# Fitting two helices to an acidic and hydrophobic surface

How does a small protein hold on to a surface where acidic side chains, exposed hydrophobic groups and polar backbone atoms lie side by side? Covering the hydrophobic groups risks taking water away from their polar neighbours, which then need other partners. This is the problem posed by a site on the probable glycine cleavage system H protein of Candidatus Methanomassiliicoccus intestinalis.

The target sequence: MADGNEVRDDRYYSKTHEWILIEGDTAKIGMTDYAQEQMSELVYAELPAVGKKYQQGDLFGQVESIKTVAAVNCPADCEVMEINSEIMNDPLIINQSPYDKGWFAVVKIDKPDLSNLLNPEEYRKHIGL

The starting design, a 63-residue minibinder: ASLERFELFFRRIEAMMEAVRNSGELSEEEKERRLASYRKNRARVERYFEEWLREQAAAGLNQ

Folding the sequences together gives this model.
């Protein structure tokens, strides 16, 4: 679906290709269009544990293709409220819809540290756009 | 791709499917839905594996 060049203007990004869409005191977290294109077709996704707290930079999850494995790092301090079980059952959703259907988790946040995150234009530059 | 990575995938997906079959918490409808998704994904990777095997056989003929 995507060619790796889509960047949404409504969220923040990590240098390791996670996105965080902040909606008040909650947020959604996922992996970018660029990241899914680099991986090719995904065959496995491991998600964080509901109820667990993570710090920015912690290992949050993992995605795998038959060629490679990539860590999904936590983009902000948070507590996991919900995971997207659909991408565990069908990881291709991440390839097909990285920003919409392919979200990993809904998390609770409190005063996230945005200084270590990239806005959309900074992320475009980061991936060479 | 390597034989080891395919073997790991097949072991893991069989374990995930077995966990669904044995769940005391999922309804039979939810079990069927999850198993159908896993079977579809497994079939996709089986096709990748068959292609990979054909490529290995072709490469071996050139050795």
């Amino acid at each position: 679906m995507a060619d790796g060049n889509e960047v949404r203007d409504d969220r923040y990004y990590s240098k390791t290709h996670e996105w965080i869409l902040i909606e008040g005191d909650t947020a959604k977290i996922g992996m970018t269009d660029y990241a899914q294109e680099q991986m090719s077709e995904l065959v496995y996704a491991e998600l964080p544990a509901v109820g667990k707290k993570y710090q920015q930079g912690d290992l949050f999850g993992q995605v795998e293709s038959i060629k490679t494995v990539a860590a999904v790092n936590c983009p902000a301090d948070c507590e996991v409220m919900e995971i997207n079980s659909e991408i565990m059952n069908d990881p291709l959703i991440i390839n097909q819809s990285p920003y919409d259907k392919g979200w990993f988790a809904v998390v609770k946040i409190d005063k996230p540290d945005l200084s270590n995150l990239l806005n959309p234009e900074e992320y475009r530059k980061h991936i060479g756009l | 791709a390597s034989l080891e990575r395919f073997e790991l995938f097949f072991r893991r997906i069989e374990a995930m499917m077995e966990a669904v079959r044995n769940s005391g918490e999922l309804s039979e409808e939810e079990k069927e839905r999850r198993l159908a998704s896993y079977r579809k994904n497994r079939a996709r990777v089986e096709r990748y594996f068959e292609e990979w095997l054909r490529e290995q056989a072709a490469a071996g003929l050139n050795q």

All structures and outcomes here come from computation, and no affinity is measured. Each mutant is made from, and compared with, the best design so far, called the reference. Mutations are always in the binder.

## The first helix and the target's Glu64

What happens when R5Q and R12E are made together? Both binder arginines form salt bridges with the target's Glu64. Arg5 also touches target Ile66 and hydrogen-bonds to the backbone of Ser65, Ile66 and Thr68, while Arg12 rests against target Tyr44. Predicted binding is much weaker, and the mutant cannot be placed reliably. Replacing two positive charges with an amide and an acid probably suits Glu64 poorly, though the blame cannot be divided.

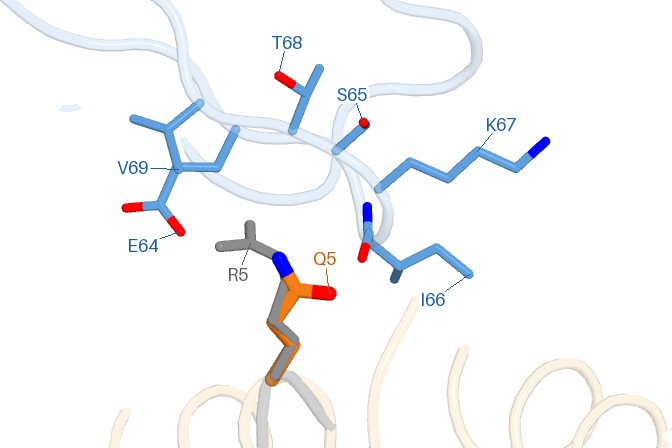
R5Q laid onto the reference pose near target Glu64, Ser65, Ile66 and Thr68, with the old side chain gray, the new one orange and target residues blue. These views use one predicted model apiece and draw its polar contacts as dashes; the discussion ignores those that don't recur across predictions.

And R12Q with Y38I? Binder Arg12 meets target Tyr44 and Glu64, while Tyr38, on the second helix, only grazes target Met88 and Asn89. This mutant is predicted to bind much more tightly and becomes the reference. Gln12 keeps the Tyr44 contact without the salt bridge, and Ile38 settles against Asn89. Binder Asn41 now reaches target Pro91, although binder Glu30 comes near the like-charged target Glu86. The compact isoleucine may seat the helix better, but neither mutation is tested alone.

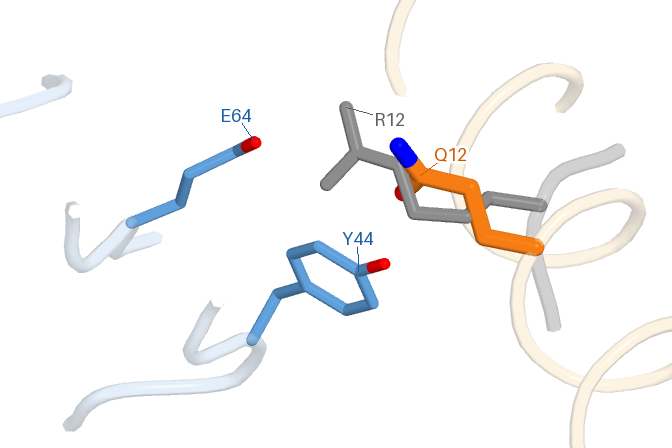
R12Q beside target Tyr44 and Glu64.

## The second helix along the target's Glu41 to Val43

What does R44A do? The binder's Arg44 hydrogen-bonds to the backbone of target Leu42 and lies against Leu92. The mutation is predicted to be strongly deleterious, leaving no dependable model of the complex. Alanine removes both the polar tip and most of the hydrocarbon stem, so either loss could matter.

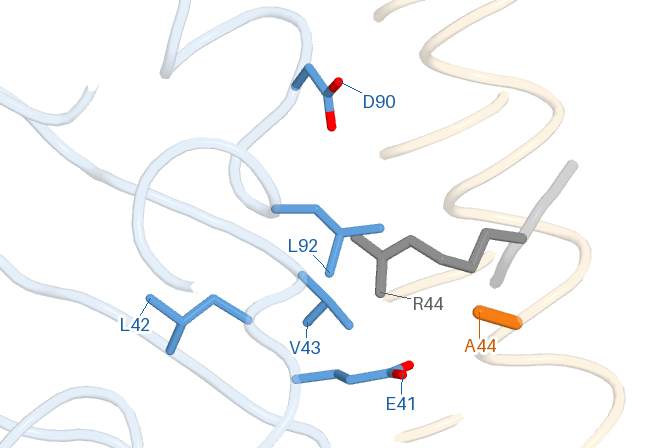
R44A near target Glu41, Leu42, Val43 and Leu92.

How does N41A fare? Binder Asn41 makes a hydrogen bond to the backbone of target Val43 and touches Pro91. Predicted affinity is far lower, and the binder's position becomes uncertain. A short amide can satisfy an exposed backbone group at close range, which a methyl group cannot do, so this bond probably helps fix the helix in place.

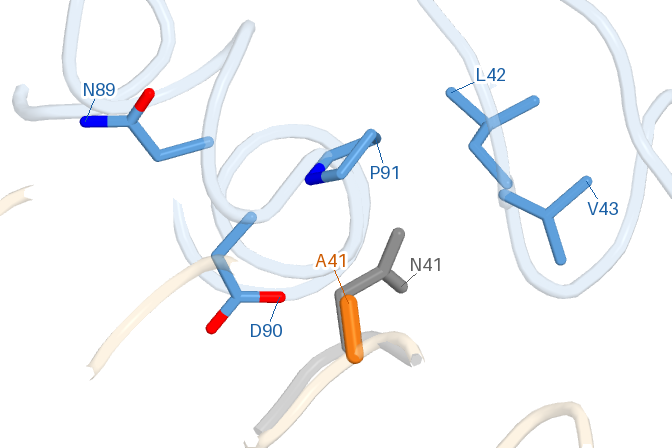
N41A laid onto the reference pose near target Val43 and Pro91.

What about R44L, at the binder arginine that contacts target Leu42 and Leu92? The mutation is predicted to be neutral and is not kept. Leu44 gives up the backbone hydrogen bond but touches target Glu41, Val43 and Leu92. Elsewhere, binder Phe9 gains target Ile66, binder Tyr48 shifts its packing from Val43 to Glu41, and binder Glu30 is no longer close to target Glu86. Set beside alanine, leucine suggests that hydrophobic contact can make up for the lost bond.

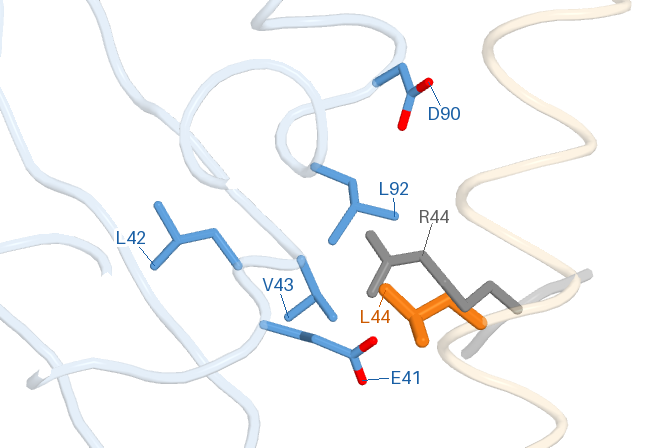
R44L among target Glu41, Val43 and Leu92.

What comes of F9L with R44W? Binder Phe9 covers target Val43, and Arg44 spans target Leu42 and Leu92. The pair is predicted to destabilize the complex severely, and no trustworthy arrangement emerges. Leucine may cover too little of Val43, or the rigid tryptophan may crowd its neighbours.

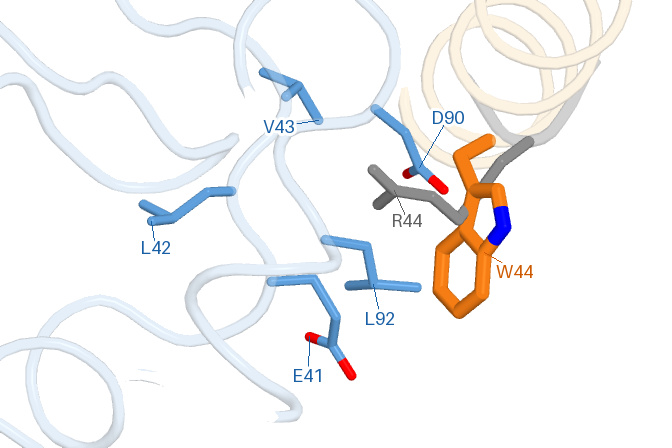
R44W near target Glu41, Leu42, Val43 and Leu92.

How does the complex respond to Y48F? Binder Tyr48 hydrogen-bonds to target Glu41 and lays its ring against Val43 and Ile66. Predicted binding is stronger, and this mutant is the new reference. Phe48 contacts Glu41, Val43 and Ile66, and binder Arg44 gains a salt bridge with Glu41. Removing the hydroxyl plausibly frees that carboxylate for a charged partner while preserving the ring's packing.

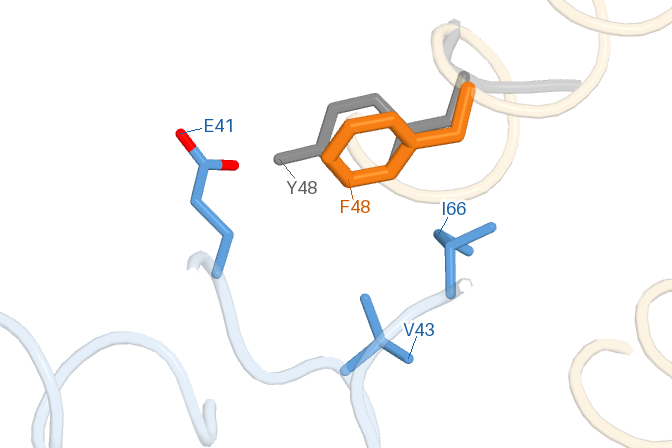
Y48F beside target Glu41, Val43 and Ile66.

What is the effect of I38T, where the binder's isoleucine sits against target Asn89? The mutant is predicted to bind much more weakly. Thr38 hardly reaches Asn89, and a new hydrogen bond from binder Arg34 to target Ser85 does not compensate. Threonine is branched like isoleucine but smaller and more polar, so a close nonpolar fit seems to count here, even against a polar residue.

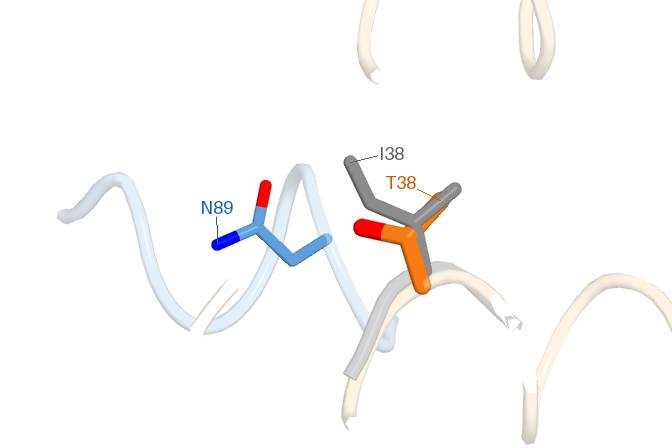
I38T next to target Asn89.

What if R44M and F48M are combined? Binder Arg44 now engages target Glu41 as well as Leu42 and Leu92, and Phe48 lies across Glu41, Val43 and Ile66. Predicted affinity is much lower, with no convincing placement of the binder. Methionine supplies neither the charge nor the flat ring. Since leucine is tolerated at position 44, losing the ring is a reasonable suspect, though an unproven one.

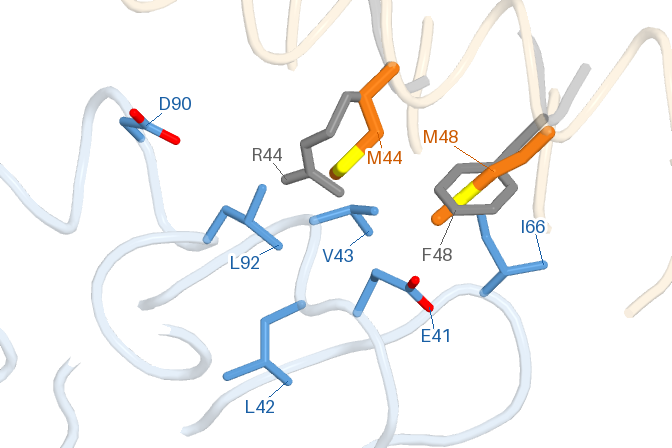
R44M and F48M near target Glu41, Val43, Ile66 and Leu92.

## Both helices around the target's Ile66 and Tyr44

How does F6M turn out, given that binder Phe6 leans on target Ile66? It is predicted to destabilize the complex greatly. Met6 makes no lasting contact with the target, and binder Phe48 loses Val43. A flexible chain apparently fails to reproduce the broad face of the ring, and the effect seems to spread to the other helix.

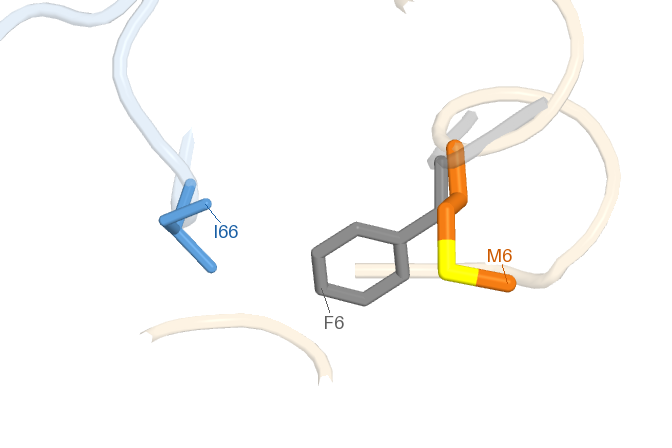
F6M beside target Ile66.

What follows from R5A with R44Y? Binder Arg5 holds target Glu64 and the backbone of Ser65 and Ile66, while Arg44 contacts target Glu41, Leu42 and Leu92. Predicted binding is far weaker, and the model offers no reliable pose. Neither replacement can form a salt bridge, and alanine cannot reach the loop backbone. This fits an anchoring role for Arg5, but a poorly fitting tyrosine could also be responsible.

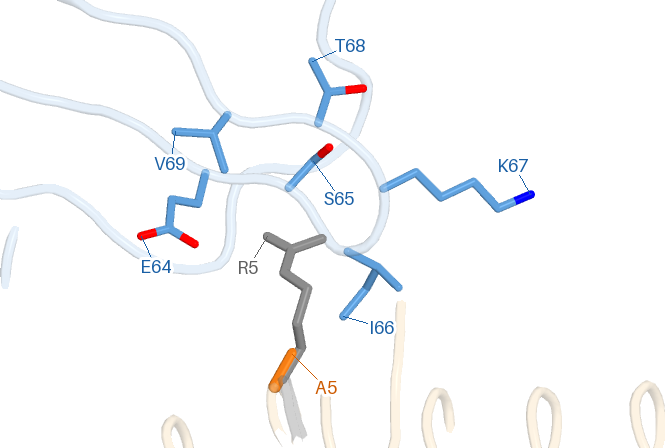
R5A laid onto the reference pose near target Glu64, Ser65 and Ile66.

And A1L with R44K? Binder Ala1 just brushes target Ile66, and Arg44 has its contacts with Glu41, Leu42 and Leu92. The combination is predicted to be highly deleterious, leaving the binding mode unresolved. Lysine keeps the charge but lacks arginine's flat, multiple-donor tip, and leucine adds bulk near Ile66. Retaining a positive charge at position 44 evidently does not protect this mutant, but the cause remains open.

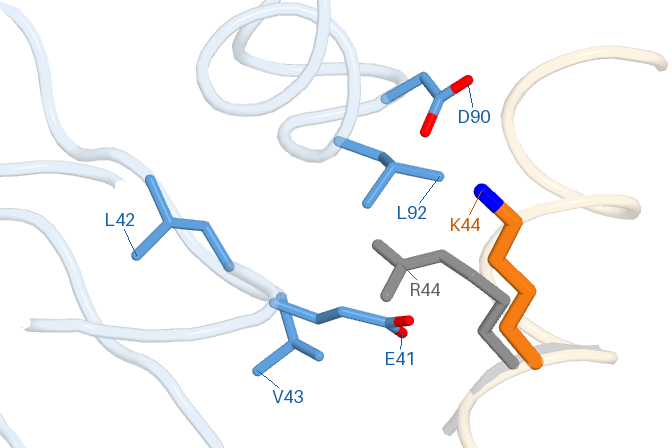
R44K laid onto the reference pose near target Glu41, Leu42 and Leu92.

What do Q12R and E29A do together? Binder Gln12 rests on target Tyr44, whereas Glu29 has no persistent target contact. They are predicted to stabilize the complex, and both pass into the reference. Arg12 keeps Tyr44 and restores the salt bridge with Glu64, while Ala29 stays clear of the target. The bridge is the visible explanation, although removing an acid may also help near an acidic surface. This hints that the earlier gain from R12Q with Y38I owes more to the isoleucine.

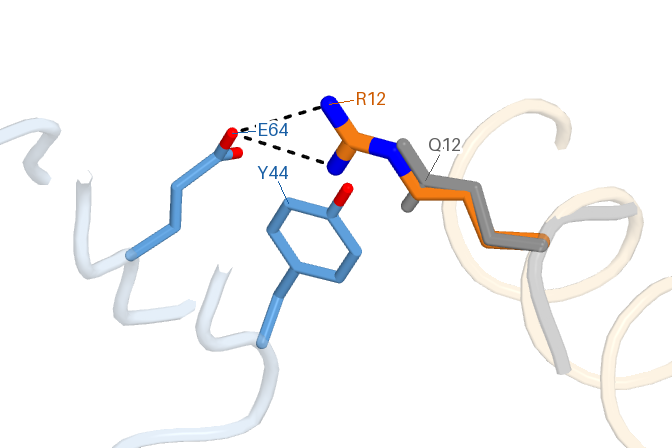
Q12R beside target Tyr44 and Glu64.

What happens with F6L, at the binder ring that meets target Ile66? The mutant is predicted to bind far more weakly. Leu6 only skims Ile66, and binder Phe9 loses its contacts with target Tyr44, Glu64 and Ile66. As with methionine, hydrophobicity alone falls short, so Phe6 probably helps position the neighbouring rings too.

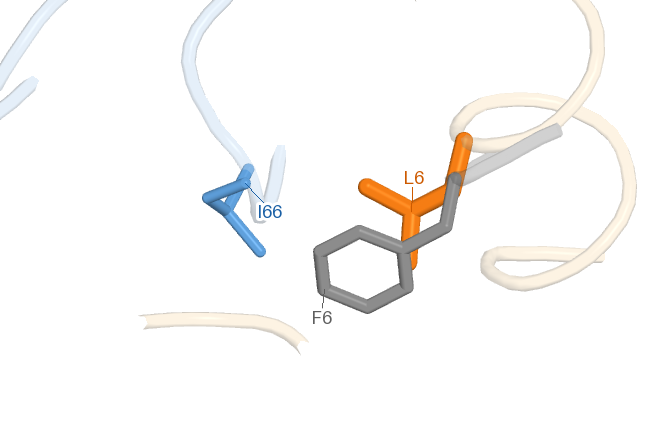
F6L next to target Ile66.

How do F9E and F48Q fare? Both binder phenylalanines contact target Val43 and Ile66, with Phe9 also reaching Tyr44 and Glu64, and Phe48 reaching Glu41. Predicted affinity is drastically lower, and no credible pose is found. Polar side chains are likely poor covers for this hydrophobic patch, and Glu9 would bring a negative charge near Glu64. Their separate effects are unknown.

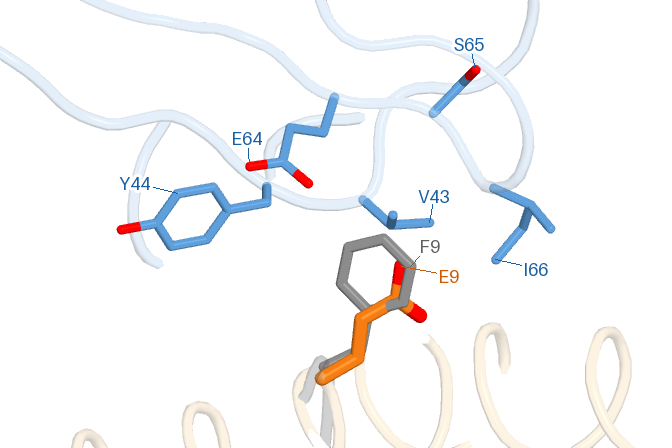
F9E laid onto the reference pose near target Val43, Tyr44, Glu64 and Ile66.

## The second helix near the target's Asn89 and Leu92

What does R44L do now that binder Arg44 pairs with target Glu41, besides contacting Leu42 and Leu92? Predicted binding is essentially unchanged, so the reference keeps arginine. Leu44 lies against Val43 and Leu92, and binder Glu30 again loses its proximity to target Glu86. Hydrophobic packing, perhaps helped by less repulsion, appears to offset the lost polar bonds.

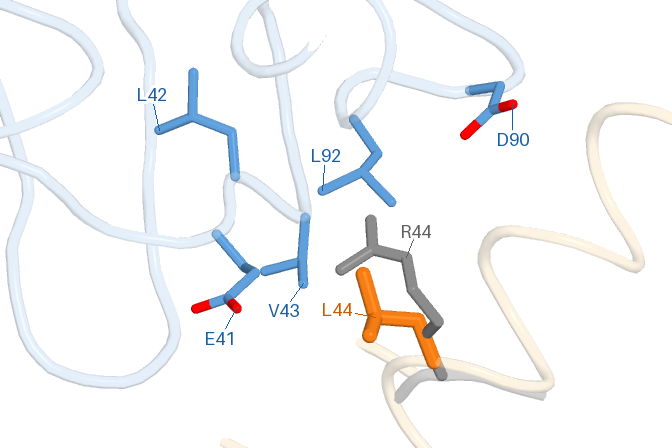
R44L near target Glu41, Val43 and Leu92.

What results from R34M with I38R? Binder Arg34 lightly touches target Ser85 and Asn89, and Ile38 sits against Asn89. The pair is predicted to be strongly deleterious, and the binder cannot be positioned with confidence. A long, charged arginine may not fit where isoleucine does, though R34M could contribute.

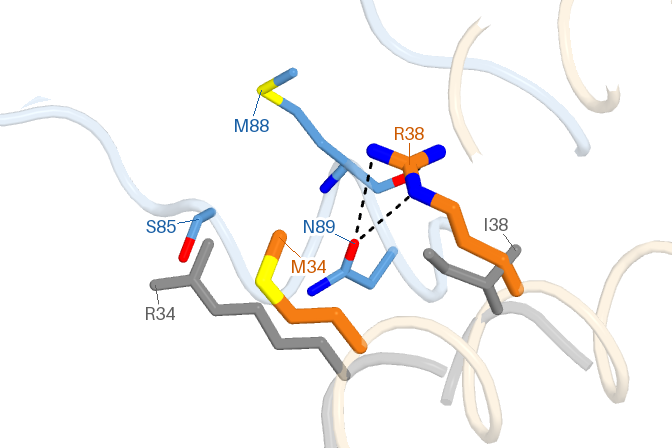
I38R and R34M near target Ser85, Met88 and Asn89.

## The interface as a whole

The best design overall is the reference produced by Q12R and E29A. It differs from the start by E29A, Y38I and Y48F, has a confidently modelled interface, and is predicted to bind much more tightly.

Its sequence: ASLERFELFFRRIEAMMEAVRNSGELSEAEKERRLASIRKNRARVERFFEEWLREQAAAGLNQ

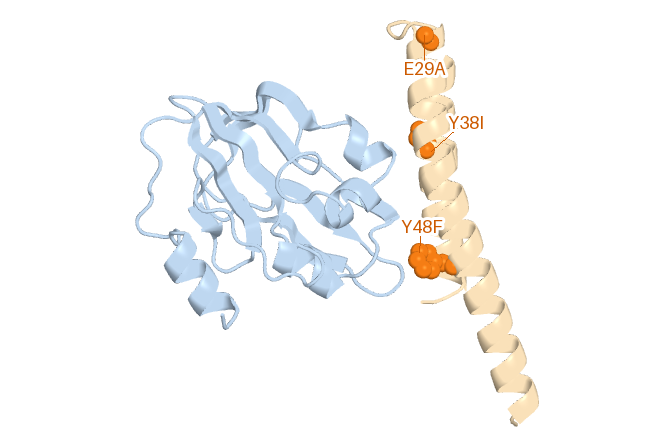
The final complex, with the target pale blue, the binder pale orange and side chains that differ from the start as orange spheres.

What does this target want from a binder? The predictions favor phenylalanines at binder positions 6, 9 and 48, which together with Val45 cover the target's Val43 and Ile66. The evidence for a ring is clearest at position 6. They also favor Asn41 against the target's Val43 backbone, isoleucine at position 38 against target Asn89, and either arginine or leucine at position 44 against target Leu92. Binder Arg5 and Arg12 suit target Glu64, although neither is tested alone, and binder Arg33 pairs with target Glu86 in the final model.

The predictions disfavor alanine at binder positions 41 and 44, threonine at 38, and leucine or methionine at 6, and they prefer position 48 without its hydroxyl. Acids facing the target's Glu64 also look best avoided, though that evidence comes only from double mutants.